# Nanobody mutations against a helix-turn-helix DNA binding domain protein

The surface covered by this nanobody combined short stretches of helix with several loops, and it was rich in alanine and glycine, which leave the backbone accessible. It belonged to a helix-turn-helix DNA binding domain protein from Ruthgordonvirinae. All structures and outcomes described here were computed, and none was measured.

Target sequence: MMTIDEKQERLKRELAERRAEWNAGGRGVRLGMAQTVHAWGSGETLCGRKSRPGQQRQTLDPIQCKRCQKAAS

Starting nanobody: QVQLVESGGGMVQPGGSLRLSCAASGFKFKHYTMSWVRRAPGKGPEWVSYISNKGSHTLYADSVKGRFTISRDNAKNTLYLQMNSLKPEDTALYYCARANPGGTSRAYWGQGTQVTVSS

Backbone model:
């Protein structure tokens, strides 16, 4: 049976792995209620969309926004 | 088959510099975005830097901004990481990763090259 400390360390490693996979991939995000997947850059999408903190929903789904795809090329 | 082979790691004193290389084969290198990711002892992976297909767009983790420079040579199918002003906290196994911006598949990783920064 894992201790509380051991469970917390495992969760930290799992989150780090998910974050690294997202960053090394497409860096896909959905913004607010919108369904289109954009690529996230530095503080905004690659196509220039900004959002409030907490409005970016990260995803491993493919990038759908054509302007983001072009900017990533 | 896809292959990514990192090299250029080693032991260096704090303040030193290293240049990592990643030789790519088995795919059209110039068509893919590339990243560097590192794993410190006992830690999960940490993304370091990203470069676009043609090298026109780069991103860095805050922990390395101003000290590291990512670059690529598409004619040589090679990705680079110039690391300056190295700190003990940069000690890690460094992997290059091929991004899949249009797909749902996971990134492809190399075997890594070890960087050790200690006095």
């Amino acid at each position: 049976m894992m201790t509380i400390d051991e469970k917390q360390e495992r969760l930290k490693r799992e989150l780090a792995e998910r974050r690294a996979e997202w960053n090394a991939g497409g860096r896909g995000v959905r913004l607010g209620m919108a369904q289109t997947v954009h690529a996230w850059g530095s503080g905004e999408t690659l196509c220039g969309r900004k959002s409030r903190p907490g409005q970016q929903r990260q995803t491993l789904d493919p990038i759908q926004c054509k302007r983001c795809q072009k900017a990533a090329s | 088959q896809v292959q990514l082979v990192e090299s250029g790691g080693g032991m260096v004193q704090p303040g030193g510099s290293l240049r990592l290389s990643c030789a790519a084969s088995g795919f059209k290198f110039k068509h893919y975005t590339m990243s560097w990711v590192r794993r410190a002892p006992g830690k999960g992976p940490e993304w370091v830097s990203y470069i676009s297909n043609k090298g026109s767009h780069t991103l860095y983790a805050d922990s390395v901004k101003g000290r590291f420079t990512i670059s690529r040579d598409n004619a040589k199918n090679t990705l680079y990481l110039q690391m300056n002003s190295l700190k003990p906290e940069d000690t890690a196994l460094y992997y290059c990763a091929r991004a899949n911006p249009g797909g749902t598949s996971r990134a492809y990783w190399g075997q890594g090259t070890q960087v050790t920064v200690s006095s």

Numbering runs sequentially along each chain and follows no antibody scheme. At the start, the binder's framework residues P45 and W47 lay along a target helix, at A16, E17, A20 and N23. Among the binder's variable loops, CDR1 met target A24, CDR2 reached R27, G41, L46 and S73, and CDR3 touched E21, G25 and P62. Each mutation was made on the current lead, the best design up to that point.

## Trial 1: Y50V

With Y50V, the nanobody was predicted to bind more loosely than the starting design. Y50, in CDR2, had only grazed target L46 and A72, yet the valine variant could not be placed reliably on the target. Such light contacts do not explain the loss, though the aromatic ring may have supported neighbouring binder residues. Tyrosine stayed.

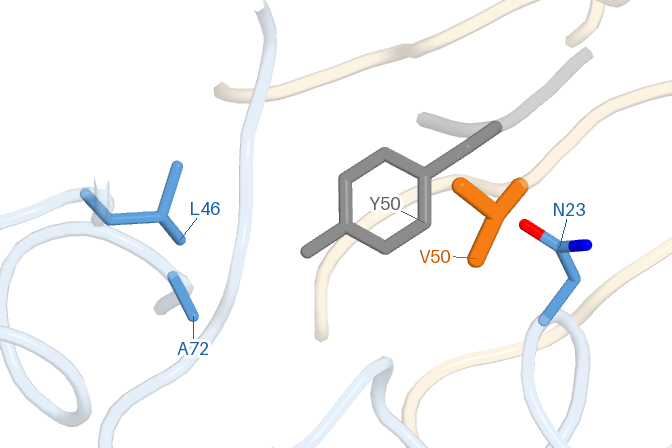
Y50V near target N23, L46 and A72, with the old side chain gray, the new one orange and target residues blue. Each close-up shows one of several predicted models, with close polar atoms joined by dashes; some don't hold up in repeat predictions, and the text doesn't count them.

## Trial 2: P101Y

The P101Y variant was expected to bind about as well as the current lead. In CDR3, P101 had no consistent target contact, whereas tyrosine lay against target G26, I63 and A72. Binder A107 and W109 gained hydrogen bonds to target E21, while binder L59 left target G41. The added contacts brought no net advantage, and proline was retained.

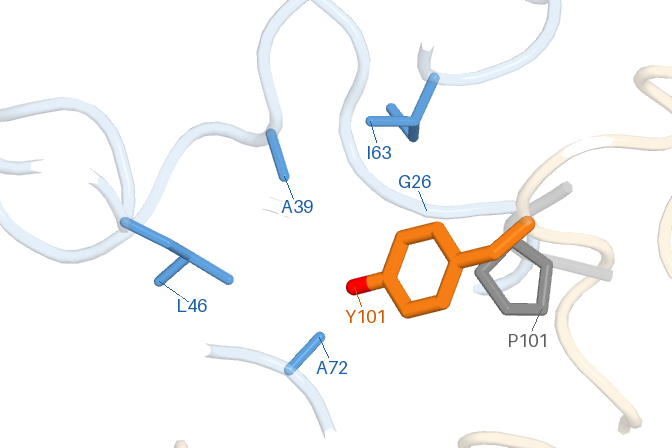
P101Y with target G26, A39, L46, I63 and A72.

## Trial 3: N53A

The modelled grip on the target tightened with N53A. Like asparagine, alanine at this CDR2 position rested against target S73, but its backbone also formed a hydrogen bond with the backbone of target A72. Binder T33 gained contact with target A72, and binder L59 with target S42. A smaller side chain probably let the two main chains approach more closely. This variant became the current lead.

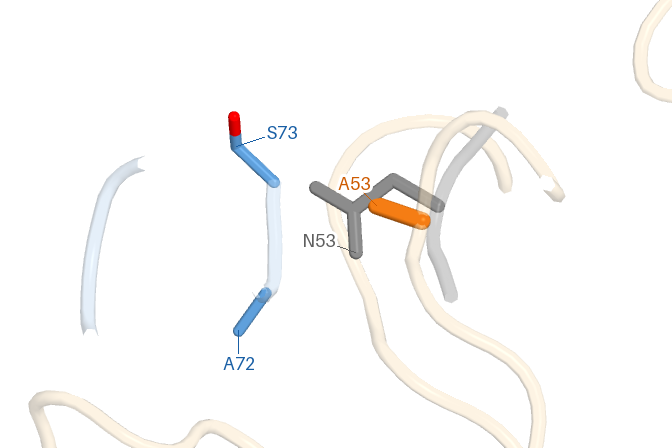
N53A beside target A72 and S73.

## Trial 4: A53S

In the A53S variant, the binder's predicted hold was essentially unchanged. Serine preserved both the backbone hydrogen bond to target A72 and the contact with S73. There seemed to be room for a small hydroxyl group but no benefit from it, so alanine stayed.

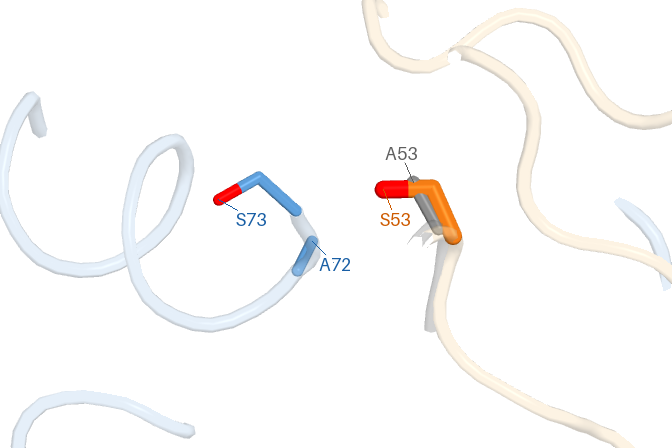
A53S beside target A72 and S73.

## Trial 5: L59Q

When L59Q was introduced, the computed complex was weaker. L59, in CDR2, had nestled against target R27, G41 and S42, and with glutamine no dependable binding arrangement emerged. Glutamine is similar in size but ends in a polar amide, which may have been costly to bury without hydrogen bond partners. Leucine was kept.

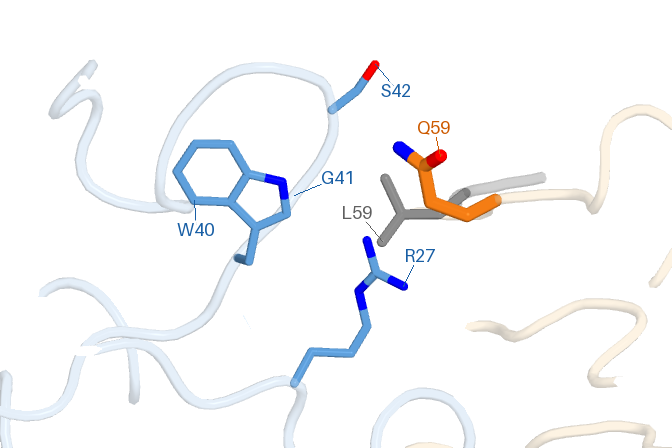
L59Q with target R27, W40, G41 and S42.

## Trial 6: T104L

As for T104L, the prediction was looser binding. T104, in CDR3, had leaned on target P62, while the leucine variant's position on the target was uncertain. Although a proline ring offers a nonpolar surface, leucine may have been too long for the space beside it. Threonine remained.

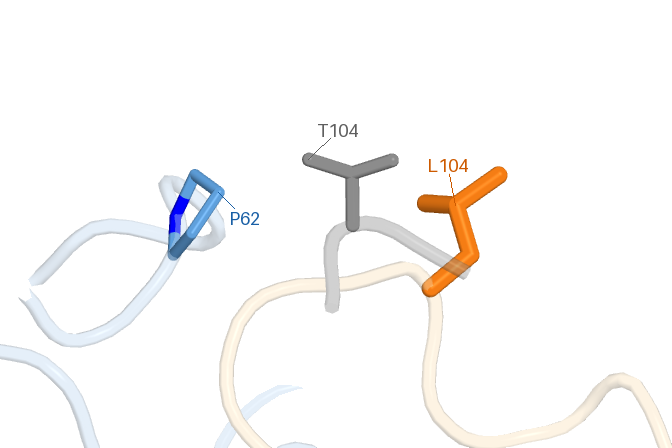
T104L next to target P62.

## Trial 7: S52H

The S52H variant was predicted to bind about the same as the current lead. S52, in CDR2, had touched target A72. Histidine kept that contact, reached target L46 and formed a hydrogen bond to the backbone of A71, while the backbone of binder A107 bonded to target E21.

However, binder A53 lost its backbone bond to target A72, and binder T33 and L59 parted from target A72 and R27, respectively. Gains and losses apparently cancelled, and serine stayed.

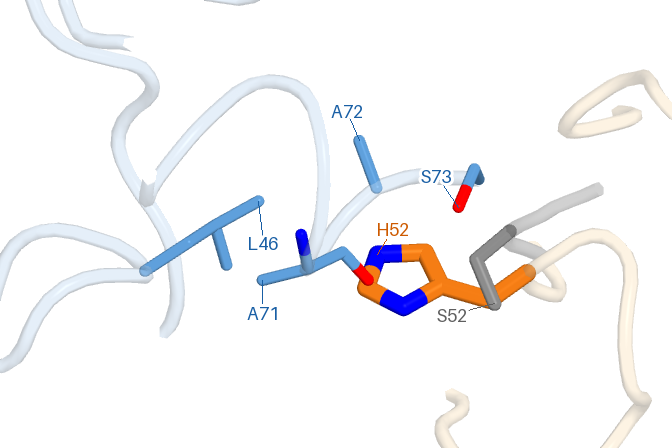
S52H among target L46, A71, A72 and S73.

## Trial 8: G102I

The computed grip tightened greatly with G102I. Glycine at this CDR3 position had merely brushed target P62 and I63. Isoleucine settled against target Q69 and made a main-chain hydrogen bond with the backbone of I63. Binder H57 also gained contact with target A71, and binder P101 with target S73.

Replacing a flexible glycine with a branched residue may have steadied the loop while adding packing surface. The variant, carrying N53A+G102I, became the current lead.

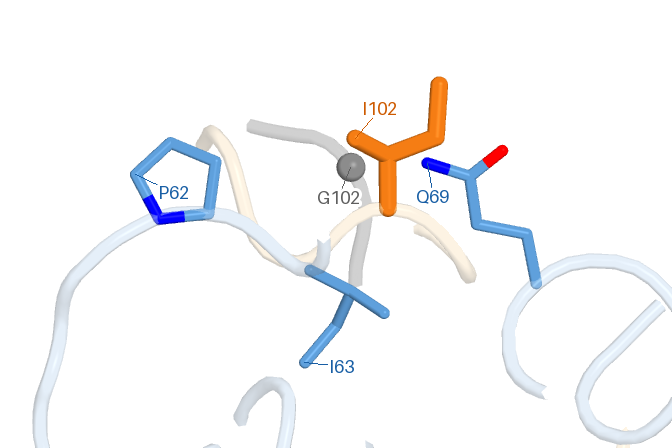
G102I with target P62, I63 and Q69.

## Trial 9: S56I

In the S56I variant, the modelled hold stayed about the same. S56, in CDR2, had only skimmed target A71 and S73, and isoleucine found no lasting contact. A hydrophobic side chain presumably offered little where it had nothing to lie against. The mutation was not carried forward.

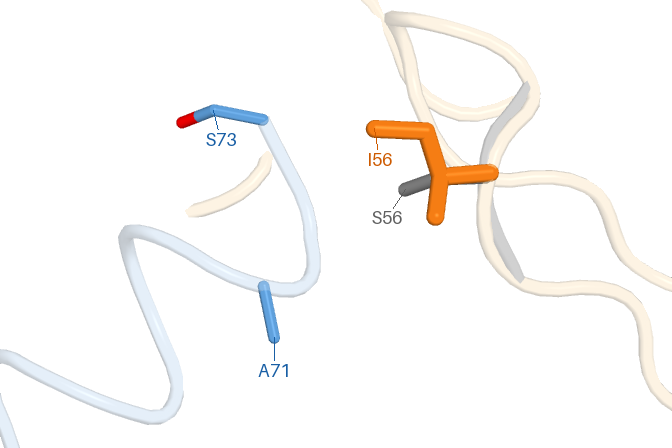
S56I near target A71 and S73.

## Trial 10: S52T

Introducing S52T made the predicted complex far weaker. Threonine still touched target A72, and binder H57 gained target L46, but the backbone bond between binder I102 and target I63 disappeared. Binder T33 and P101 also lost target A72 and S73, respectively.

Size alone was an unlikely cause, since the larger histidine had been tolerated, albeit before G102I. Threonine branches right next to the backbone, and that shape may have displaced nearby loops. Serine was retained.

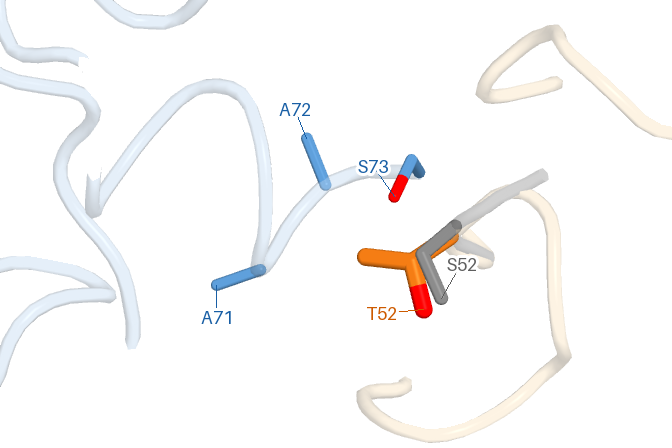
S52T with target A71, A72 and S73.

## Trial 11: L59F

With L59F, the nanobody was expected to bind far more loosely. Phenylalanine kept leucine's contacts with target G41 and S42 but exchanged R27 for L46, and binder P101 lost target S73. Together with L59Q, this suggested that the site favored leucine's shape as well as its nonpolar character. The current lead was unchanged.

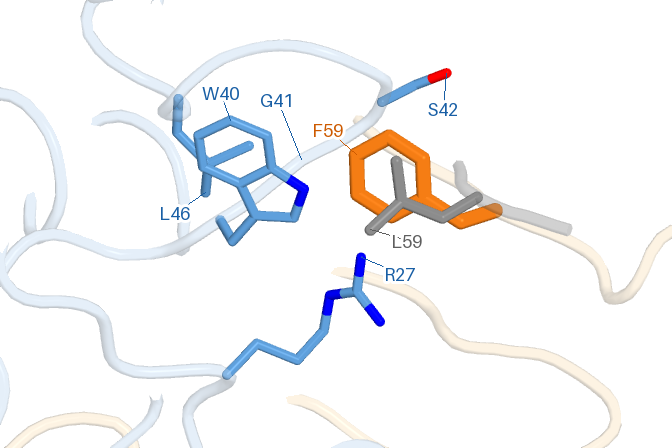
L59F among target R27, W40, G41, S42 and L46.

## Trial 12: P101E

The P101E variant was predicted to bind much worse. In the current lead, P101 sat against target A72 and S73, and glutamate left the binder without a reliable placement. The mutation removed proline's backbone constraint and added a negative charge. Since tyrosine had been tolerated, charge was a plausible cause, although G102I might since have made the proline more important. P101 stayed.

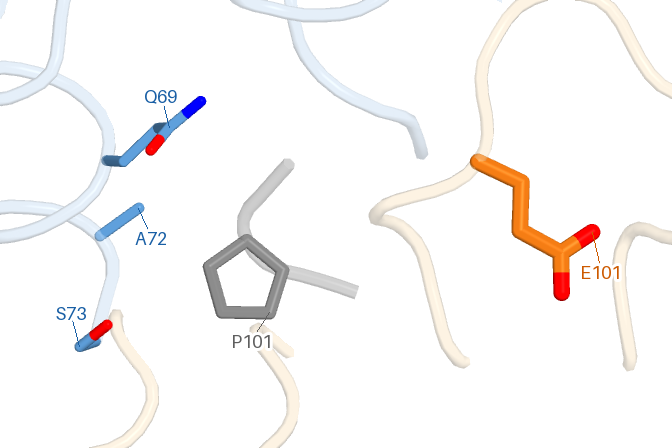
P101E, laid onto the earlier design's pose, with target Q69, A72 and S73.

## Trial 13: S35F

The modelled grip loosened sharply with S35F. The small S35 of CDR1 had fitted against target A24 at the end of a helix, and no convincing complex was obtained with phenylalanine. The bulky ring probably lacked room where the two proteins came so close. Serine was kept.

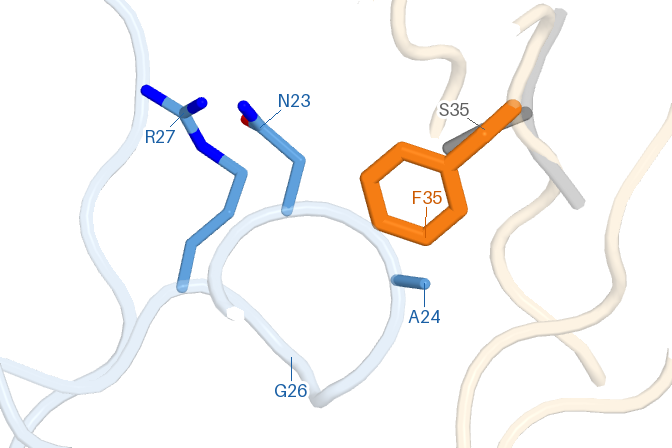
S35F with target N23, A24, G26 and R27.

## Trial 14: A53V

In the A53V variant, the binder's predicted hold was weaker. Valine retained the backbone bond to target A72 and the contact with S73, but elsewhere binder T33, Y50 and P101 lost target A72, R27 and S73, respectively. Alanine and serine had fared alike, and both asparagine and valine worse, which pointed to a size limit. Alanine remained.

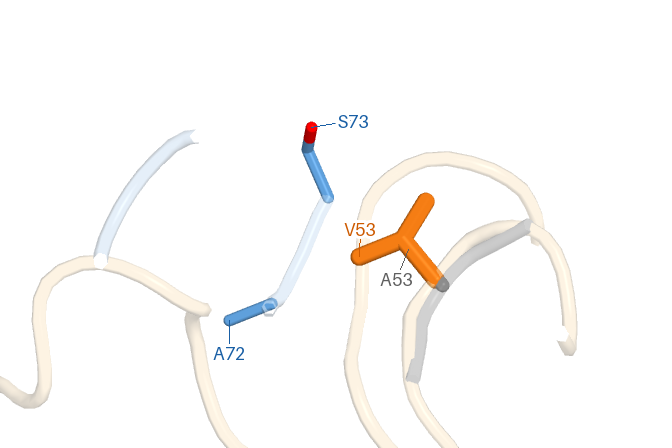
A53V beside target A72 and S73.

## Trial 15: A99E

When A99E was introduced, the computed complex was much weaker. A99, in CDR3, had lain against target G25, and the glutamate variant had no trustworthy bound arrangement. Contact with glycine means contact with the main chain, which likely left little space or solvent for a long, charged group. The mutation was dropped.

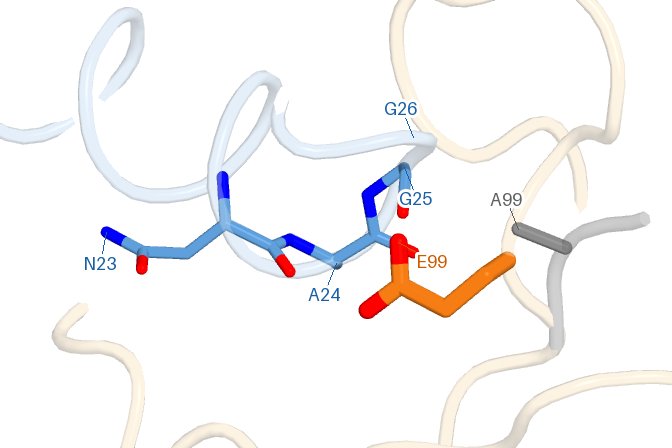
A99E, laid onto the earlier design's pose, with target N23, A24, G25 and G26.

## Trial 16: T33Y

For T33Y, the prediction was far looser binding. Tyrosine at this CDR1 position still touched target A72, but the backbone bond with target I63 passed from binder I102 to P101. Binder H57 lost target A71, and P101 lost target S73. The large ring may have pushed CDR3 out of its earlier alignment. Threonine stayed.

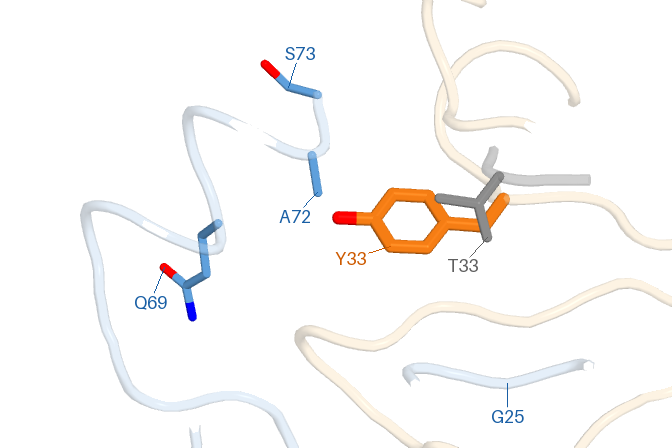
T33Y with target G25, Q69, A72 and S73.

## Trial 17: H57V

The H57V variant was expected to bind better than the current lead. H57, in CDR2, had rested on target A71, whereas valine only grazed L46 and A71. The contacts do not explain the gain, though valine's preference for an extended backbone might have suited this stretch of the binder. The mutation was carried forward.

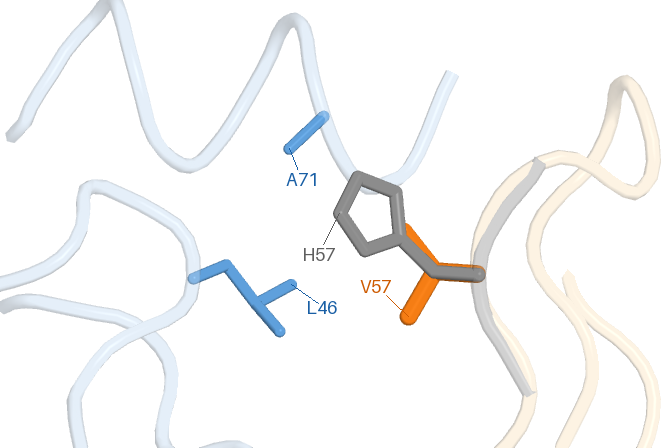
H57V near target L46 and A71.

## The design carrying N53A+H57V+G102I

The best design overall combined N53A+H57V+G102I. It was predicted to bind far better than the start, and its interface was modelled with confidence.

Final nanobody: QVQLVESGGGMVQPGGSLRLSCAASGFKFKHYTMSWVRRAPGKGPEWVSYISAKGSVTLYADSVKGRFTISRDNAKNTLYLQMNSLKPEDTALYYCARANPIGTSRAYWGQGTQVTVSS

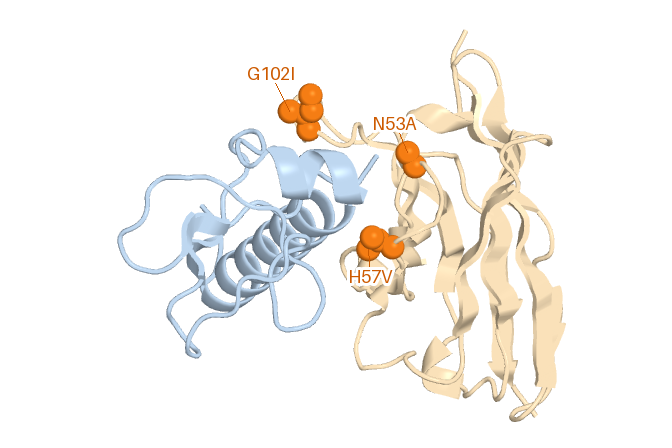
The whole final complex, with the target pale blue, the binder pale orange and the side chains changed by N53A+H57V+G102I as orange spheres.

## What this target wants from a binder

The predictions favored close backbone pairing with the target. In the final design, binder A53 and K54 formed main-chain hydrogen bonds with target A72 and S73, and binder I102 did so with target I63. Position 53 did best with a small residue, alanine or serine. At 102, isoleucine lying against target Q69 far outperformed glycine.

Around these bonds, the models preferred compact, uncharged binder side chains: T33, S52 and P101 at target A72, S35 at A24, A99 at G25 and T104 at P62. Leucine was the best residue tried at binder position 59, spanning target R27, G41 and S42. Tyrosine was favored over valine at 50, where it finally lay against target R27, and valine over histidine at 57. Binder P45, W47 and the backbone of A107 met the target helix, but no mutation tested them.

The predictions argued against bulky rings at binder positions 33, 35 and 59, glutamate at 99 and 101, glutamine at 59, leucine at 104, and branching next to the backbone at 52 and 53. Extra contacts alone did not ensure better predicted binding, and the favored side chains appeared to be those that fitted without disturbing their neighbours.